# A nanobody against a DUF721 protein

The surface covered by this nanobody was mostly helical, with a little loop at its edges, and it mixed hydrophobic, polar and charged side chains. It belonged to a DUF721 domain-containing protein from a Candidatus Saccharibacteria bacterium.

The target sequence was: MTNSIADLLPKERFEEPSEVRIIKDFIWKNYQQTAKVSVHTTQIIIQVPSSALAGALRVHLHNLQQLCQTNKRLILRIGS

The starting nanobody was: EVQLVESGGGLVQAGGSLRLSCVASGITLGGFGMAWYRQPPGNERDWVATIFEEILRYADSVKGRFTVSRDNAKNTLYLQMNSLEPEDTATYYCWDLKHPIWGQGTLVTVSS

Structure prediction before any mutation:
Amino acid sequence: MTNSIADLLPKERFEEPSEVRIIKDFIWKNYQQTAKVSVHTTQIIIQVPSSALAGALRVHLHNLQQLCQTNKRLILRIGS
Amino acid sequence: EVQLVESGGGLVQAGGSLRLSCVASGITLGGFGMAWYRQPPGNERDWVATIFEEILRYADSVKGRFTVSRDNAKNTLYLQMNSLEPEDTATYYCWDLKHPIWGQGTLVTVSS
């Protein structure tokens, strides 16, 4: 029986990163807004629809890092 | 209007325990996020712990000694502090992540 390429891949590739769900849930529950969140090697990019939301989130970035258990920099960007 | 009132502080000997309470009014505690901070005398506020939904996180300096919990029926956040050390001396504040306001805090003094 031969192994498929999928059997050799880390299981992380088959699950949405928990950081993405935590940050999206935080923004939704606190602000009733949606955000695009992407996880990169050294940073997590949080793209939000307005400067007002970005400003509100800035005071929570440390708590978000702790919730995610990450050392990555959380970067706020404005964009639709 | 949203208000947070901390209580339960006091003078305690090293190794002792205290339970702090934070009562919220004007909001219903739930799936939002809450945090505990502390401000040692003459220093900046330090993060202690955060609770969001079922996720609990603690600063390394308090992990294993402090426990956060909440009672939704009483709209109250708790901080159980065990094995207290003089370095834990600070004014303790709760902080609501939805409505980022500070209360007056409750002073904890740990003597050796």

Residues were numbered sequentially along each chain, without an antibody numbering scheme. Every structure and every change in binding described here was computed, and none was measured. Each mutant was built on the best design so far, the working design, and compared with it. At the start, the model could not place the nanobody on the target with confidence.

## CDR3 and CDR1

L97T, in CDR3, was expected to hurt. Neither the leucine nor the smaller, more polar threonine gave a dependable pose, so no contact could explain the difference.

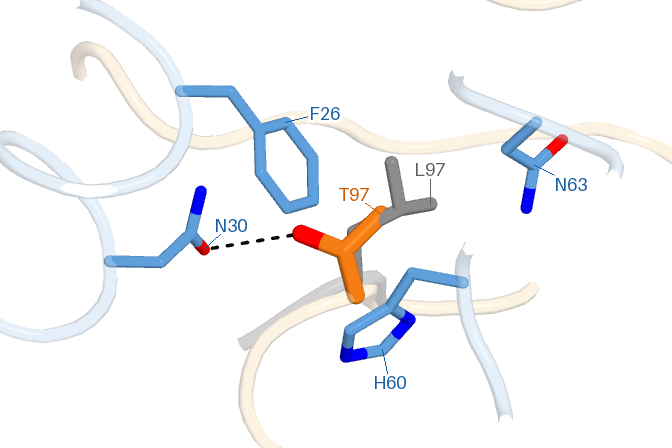
L97T near target F26, N30, H60 and N63, with the old binder laid onto the new pose, the old side chain in gray, the new one in orange and target residues in blue. These views use one predicted model apiece and draw its polar contacts as dashes; a bond that most other predictions lack is treated as absent in the text.

G31D, in CDR1, was expected to leave affinity about the same. The aspartate put a negative charge near the target's K29 but only grazed it, and the glycine stayed.

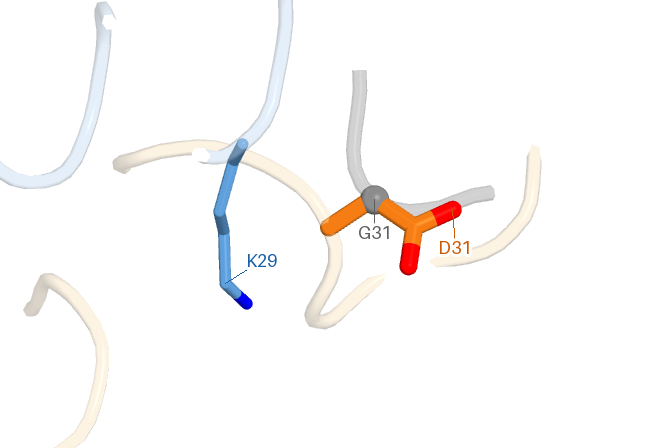
G31D beside target K29.

K98M, in CDR3, was expected to reduce affinity. It removed a positive charge while keeping a long side chain, but with the pose uncertain before and after, the cause was unclear.

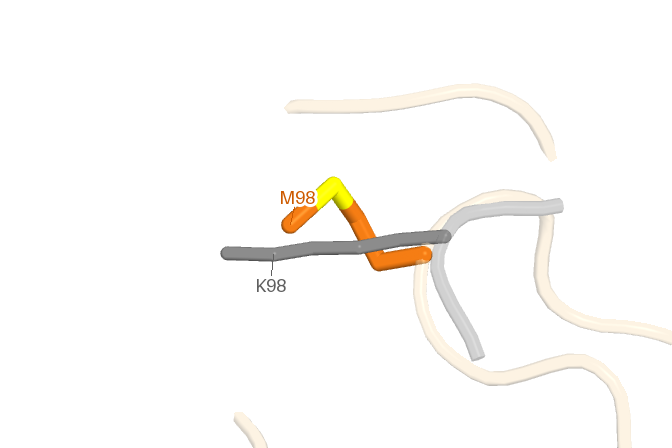
K98M, with the old binder laid onto the new pose and no target residue close enough to be drawn.

L97M was expected to enhance affinity. A confident pose now emerged, in which the methionine lay against the target's F26, H60 and N63 and made a backbone hydrogen bond to H60. Its long, flexible side chain probably reached this partly aromatic patch more easily than leucine or threonine could. L97M entered the working design.

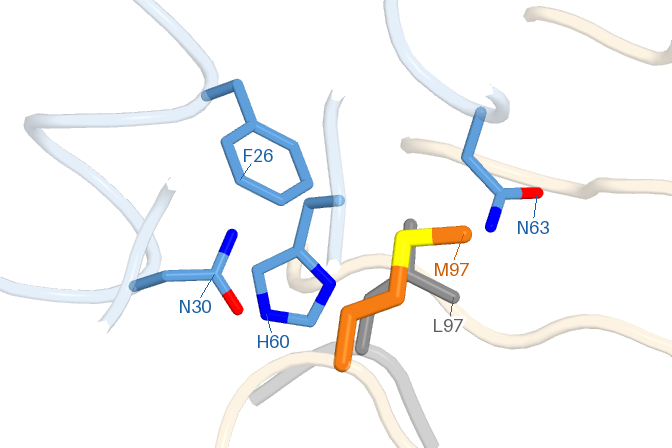
L97M with target F26, N30, H60 and N63.

F32I, in CDR1, was expected to hurt. The phenylalanine had rested against the target's N30, and with isoleucine the pose became uncertain again. The ring may have helped to steady this version of the nanobody.

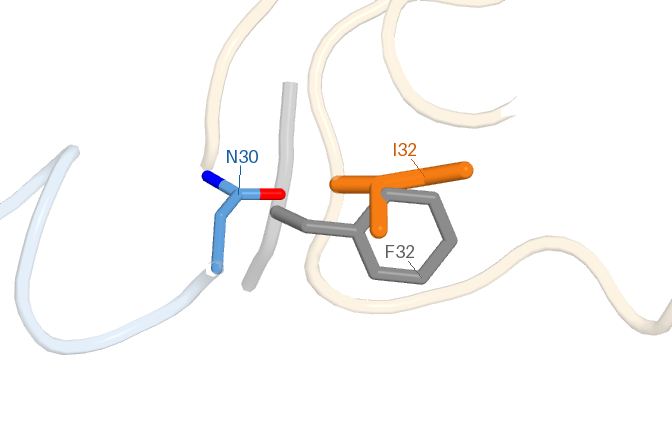
F32I next to target N30.

## CDR2 and the loops around it

F32D/T50S/I55V was expected to reduce affinity sharply, and no reliable pose remained. Besides the contact between binder F32 and target N30, it disturbed CDR2, where T50 had hydrogen-bonded to target N63 and touched L67, and I55 had leaned on target I22 and L67. Serine and valine each offered less carbon to that hydrophobic surface, but the blame could not be divided among the mutations.

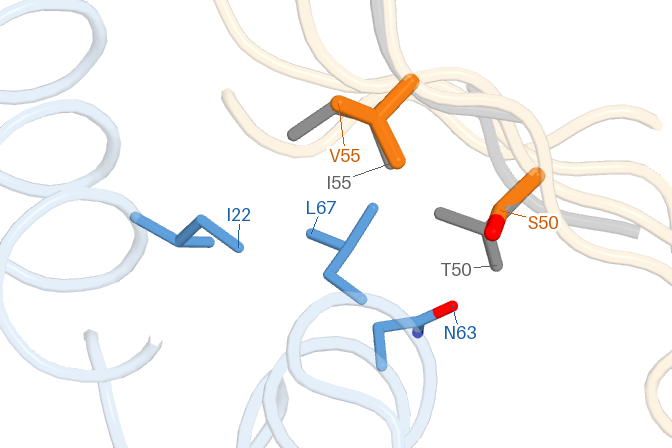
T50S/I55V near target I22, N63 and L67, with the mutant laid onto the earlier design's pose.

The single CDR2 mutation F52R was expected to weaken binding. The phenylalanine had nestled among the target's D25, F26, K29 and L67, whereas the arginine mutant could not be placed with confidence. Arginine might have paired with D25, but its charge probably suited neither the hydrophobic F26 and L67 nor the positive K29.

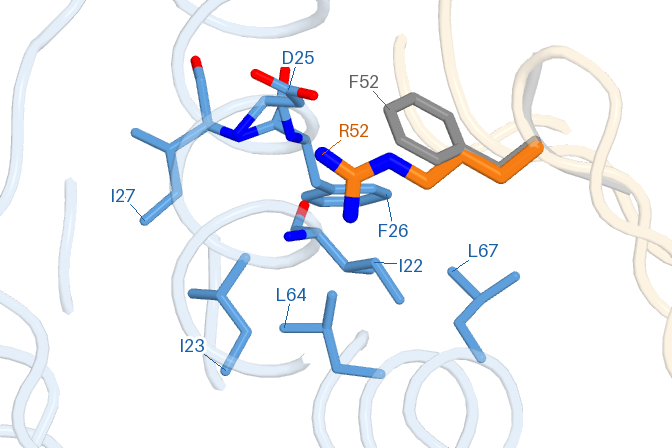
F52R among target residues including D25, F26 and L67, with the mutant laid onto the earlier design's pose.

For F52L/E53A/P100K, the expectation was a large loss of affinity. The pose was lost along with the ring at 52 and the salt bridge from binder E53 to target K29, although that glutamate had also sat uncomfortably near the target's D25. P100, in CDR3, had made no lasting contact. Any of these mutations could have contributed.

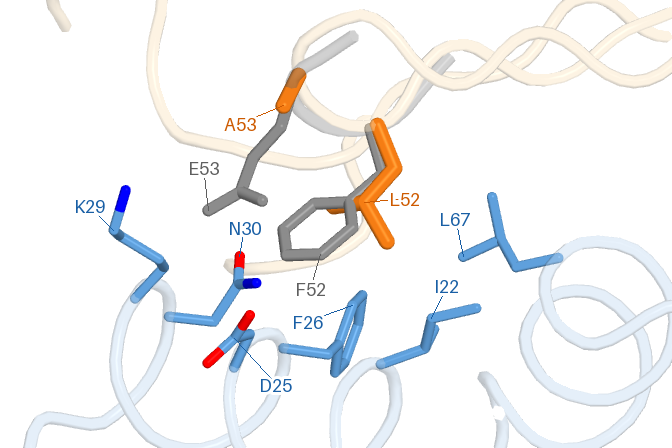
F52L/E53A near target D25, F26, K29 and L67, with the mutant laid onto the earlier design's pose.

F52Y/W95L was expected to hurt badly, and it too left the pose unresolved. Tyrosine added a hydroxyl to the ring that had sat by target F26 and L67, while leucine replaced a CDR3 tryptophan that had lain against target H60. Burying a hydroxyl can be costly, but its effect was not separated from that of W95L.

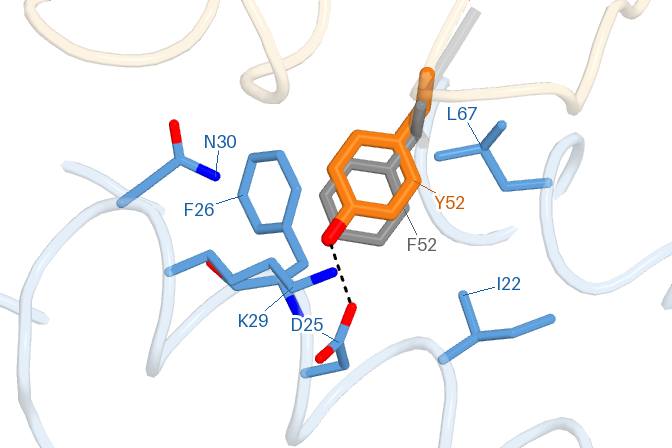
F52Y among target I22, D25, F26, K29, N30 and L67.

## Around the target's K29 and N30

G31D, now made alongside M97, was expected to help. Where glycine had only brushed the target's K29, aspartate pressed against it and formed a salt bridge. The same mutation had been neutral earlier, which suggested that the charge paid off only once the nanobody was seated well enough to use it. G31D was carried forward.

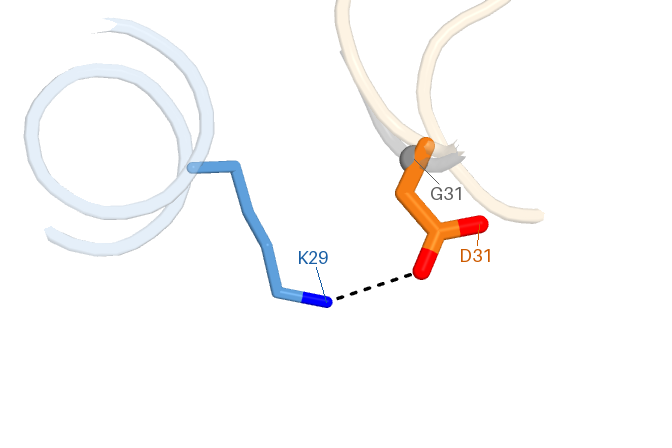
G31D and target K29.

E53Y was expected to reduce affinity greatly. The tyrosine lay against target K29, giving up the glutamate's salt bridge but also relieving its repulsion from target D25. Farther away, the framework residue W47 lost its hydrogen bond to target N63, so the bulky ring may have shifted the whole nanobody.

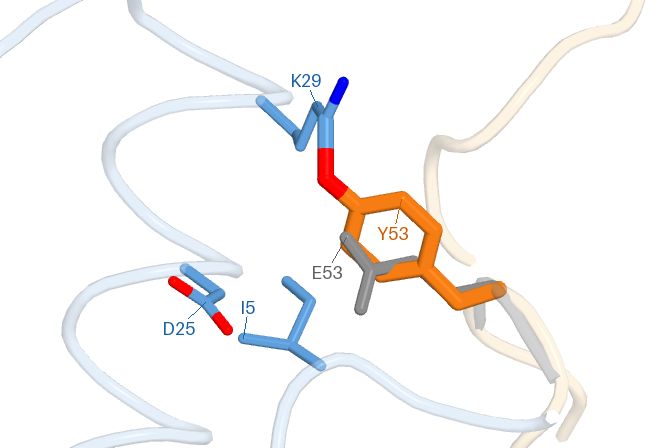
E53Y with target I5, D25 and K29.

F32A/G33K/K98P was also expected to hurt severely. The original residues had all made light contact with target N30, and K98 with target Y31 too, but the mutant had no trustworthy pose. A lysine in the space of a glycine could have caused crowding, and proline could have distorted CDR3, though neither was tested alone.

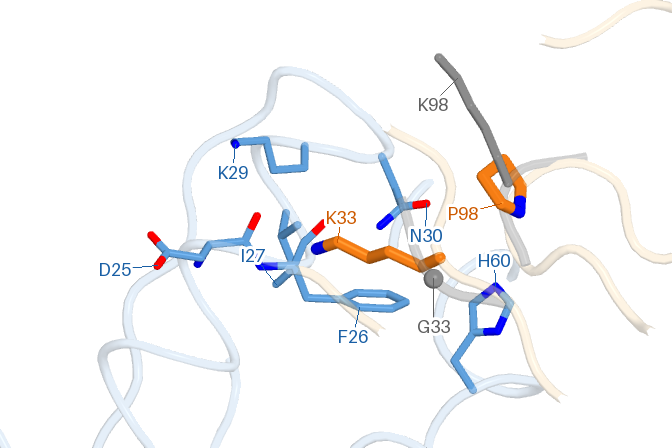
G33K/K98P near target residues including K29, N30 and H60, with the mutant laid onto the earlier design's pose.

I55L/P100N was expected to enhance affinity. Leucine covered the same target residues as isoleucine had, I22 and L67, and position 100 still had no persistent contact. The visible gain was at binder K98, which settled against target N30 and made a backbone hydrogen bond to it. Either a different fit in CDR2 or a more flexible CDR3 might have allowed this, and both mutations joined the working design.

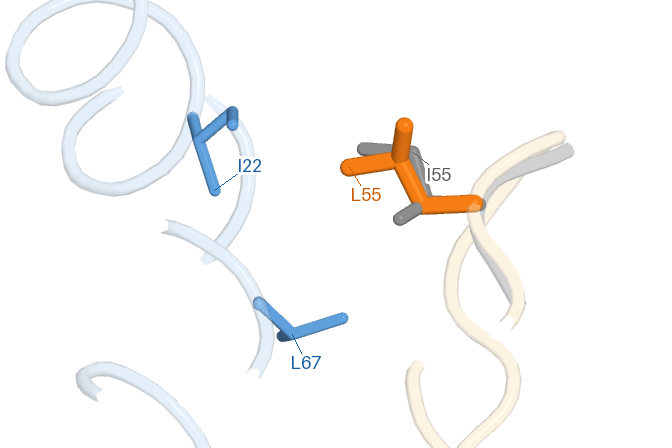
I55L against target I22 and L67.

On this new background, F32I was again expected to hurt. Both side chains merely skimmed target N30, but binder D31 lost its close packing with target K29, and binder K98 lost its backbone hydrogen bond to N30. Position 32 seemed to matter through the way it positioned other residues.

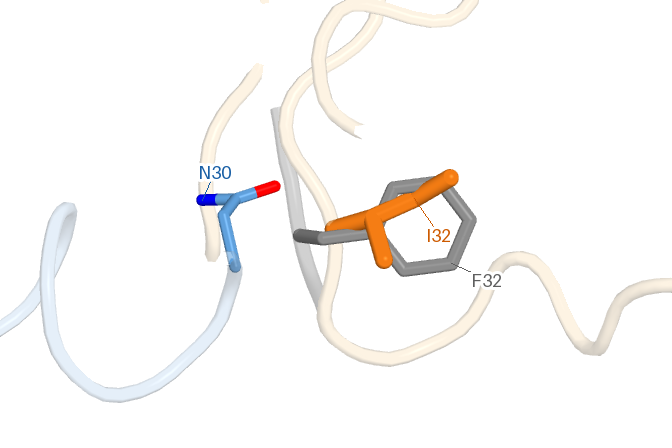
F32I beside target N30.

## The patch around the target's F26 and L67

G33L/F52S/L55I was expected to cost a great deal of affinity, and the model no longer found a firm pose. Serine stripped away the ring that had met target F26 and L67, leucine added bulk beside target N30, and position 55 returned to its earlier isoleucine. The first two looked the likelier causes, but this mutant could not distinguish them.

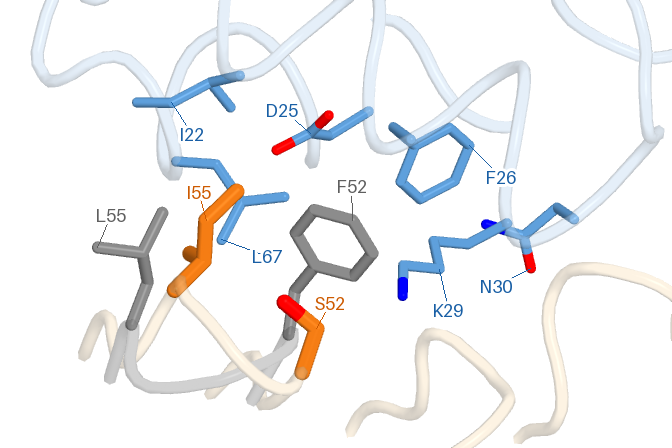
F52S/L55I near target I22, F26, K29 and L67, with the mutant laid onto the earlier design's pose.

M97F was expected to make little difference. Phenylalanine reached the same target residues, F26, H60 and N63, though without the backbone hydrogen bond to H60. The site appeared to accept either far-reaching nonpolar side chain, and methionine was retained.

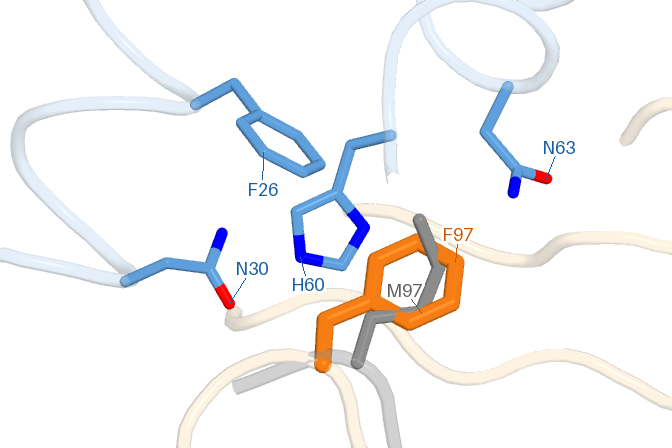
M97F with target F26, N30, H60 and N63.

T50H/M97A was expected to reduce affinity steeply, and its pose was undetermined. Alanine was too short to span the patch that methionine had covered, while histidine replaced the compact threonine that had hydrogen-bonded to target N63 and touched L67. A gap, a clash or both could have been responsible.

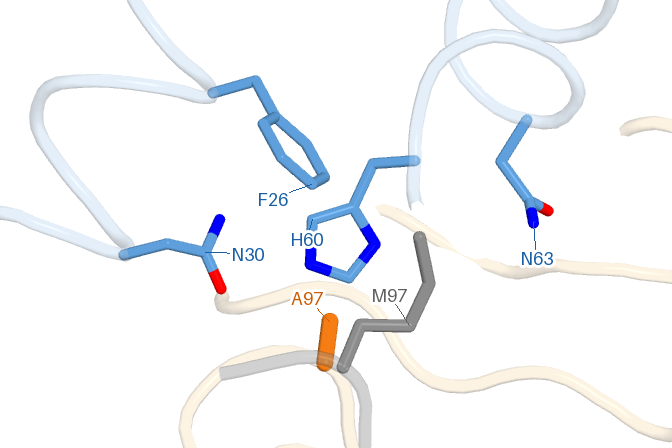
M97A near target F26, N30, H60 and N63, with the mutant laid onto the earlier design's pose.

## The rim along the target's D25, K29 and N30

F32I/E53S/W95S was expected to help. I32 lightly touched target K29 and N30. S53 gave up the salt bridge to K29, keeping only a glancing contact, but removed the like charge near target D25. S95 abandoned the tryptophan's contacts with target V59 and H60.

Meanwhile the backbone hydrogen bonds changed: binder G33 gained one to target N30 and binder M97 one to target Y31, while binder K98 lost its bond to N30. The smaller side chains may together have let the loops sit closer. No single mutation could take the credit, particularly as F32I alone had twice been unfavorable, and all three were kept.

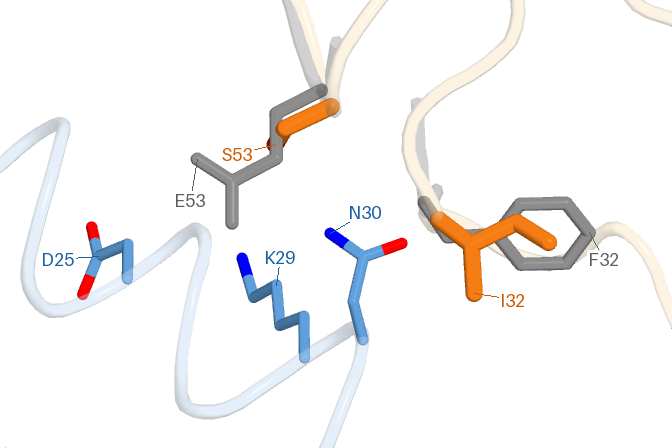
E53S/F32I with target D25, K29 and N30.

K98L was expected to hurt greatly. The lysine had lain along target N30, and with leucine the confident pose disappeared. Taken with K98M, this suggested that a purely hydrophobic side chain was a poor match for this polar edge.

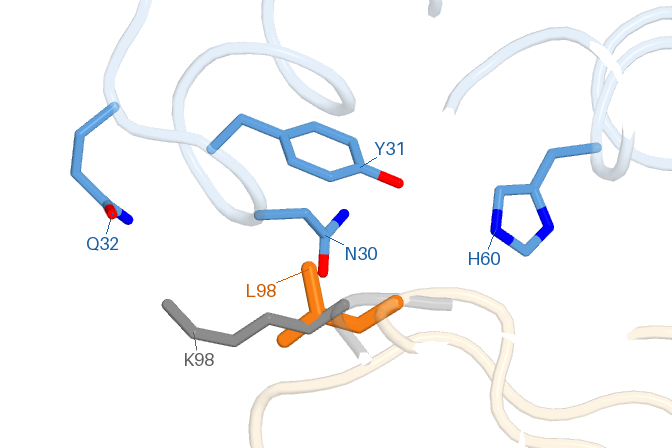
K98L near target N30, Y31, Q32 and H60.

## What this surface wanted

The best design overall carried G31D/F32I/E53S/I55L/W95S/L97M/P100N. It had a confident modelled interface and was expected to bind far better than the starting nanobody.

Its sequence was: EVQLVESGGGLVQAGGSLRLSCVASGITLGDIGMAWYRQPPGNERDWVATIFSELLRYADSVKGRFTVSRDNAKNTLYLQMNSLEPEDTATYYCSDMKHNIWGQGTLVTVSS

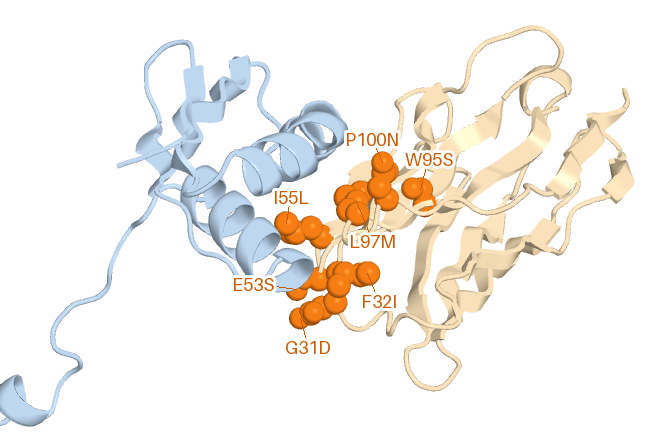
The whole final complex, with the target in pale blue, the binder in pale orange and the side chains that differ from the start as orange spheres.

The predictions favored nonpolar side chains over the target's I22, F26, H60 and L67. That meant methionine or phenylalanine at binder position 97, phenylalanine at 52, and an aliphatic residue at 55, where leucine arrived together with P100N.

Around that core they favored polar partners: aspartate at binder position 31 for target K29, and lysine at 98 beside target N30. Binder G33 and M97 added backbone hydrogen bonds, and T50 and the framework residues Y37 and W47 all hydrogen-bonded to target N63. Binder R57 bonded to the backbone of target Q66 and L67, although it was never varied, and neither were Y37 and W47.

The predictions argued against threonine at binder position 97, arginine at 52, tyrosine at 53 and methionine or leucine at 98. Larger residues at 33 or 50 also looked risky, though they appeared only in combinations. Isoleucine at 32 was favored only in company with serines at 53 and 95, and aspartate at 31 only once methionine occupied 97, so the predicted value of a side chain depended on the rest of the binder.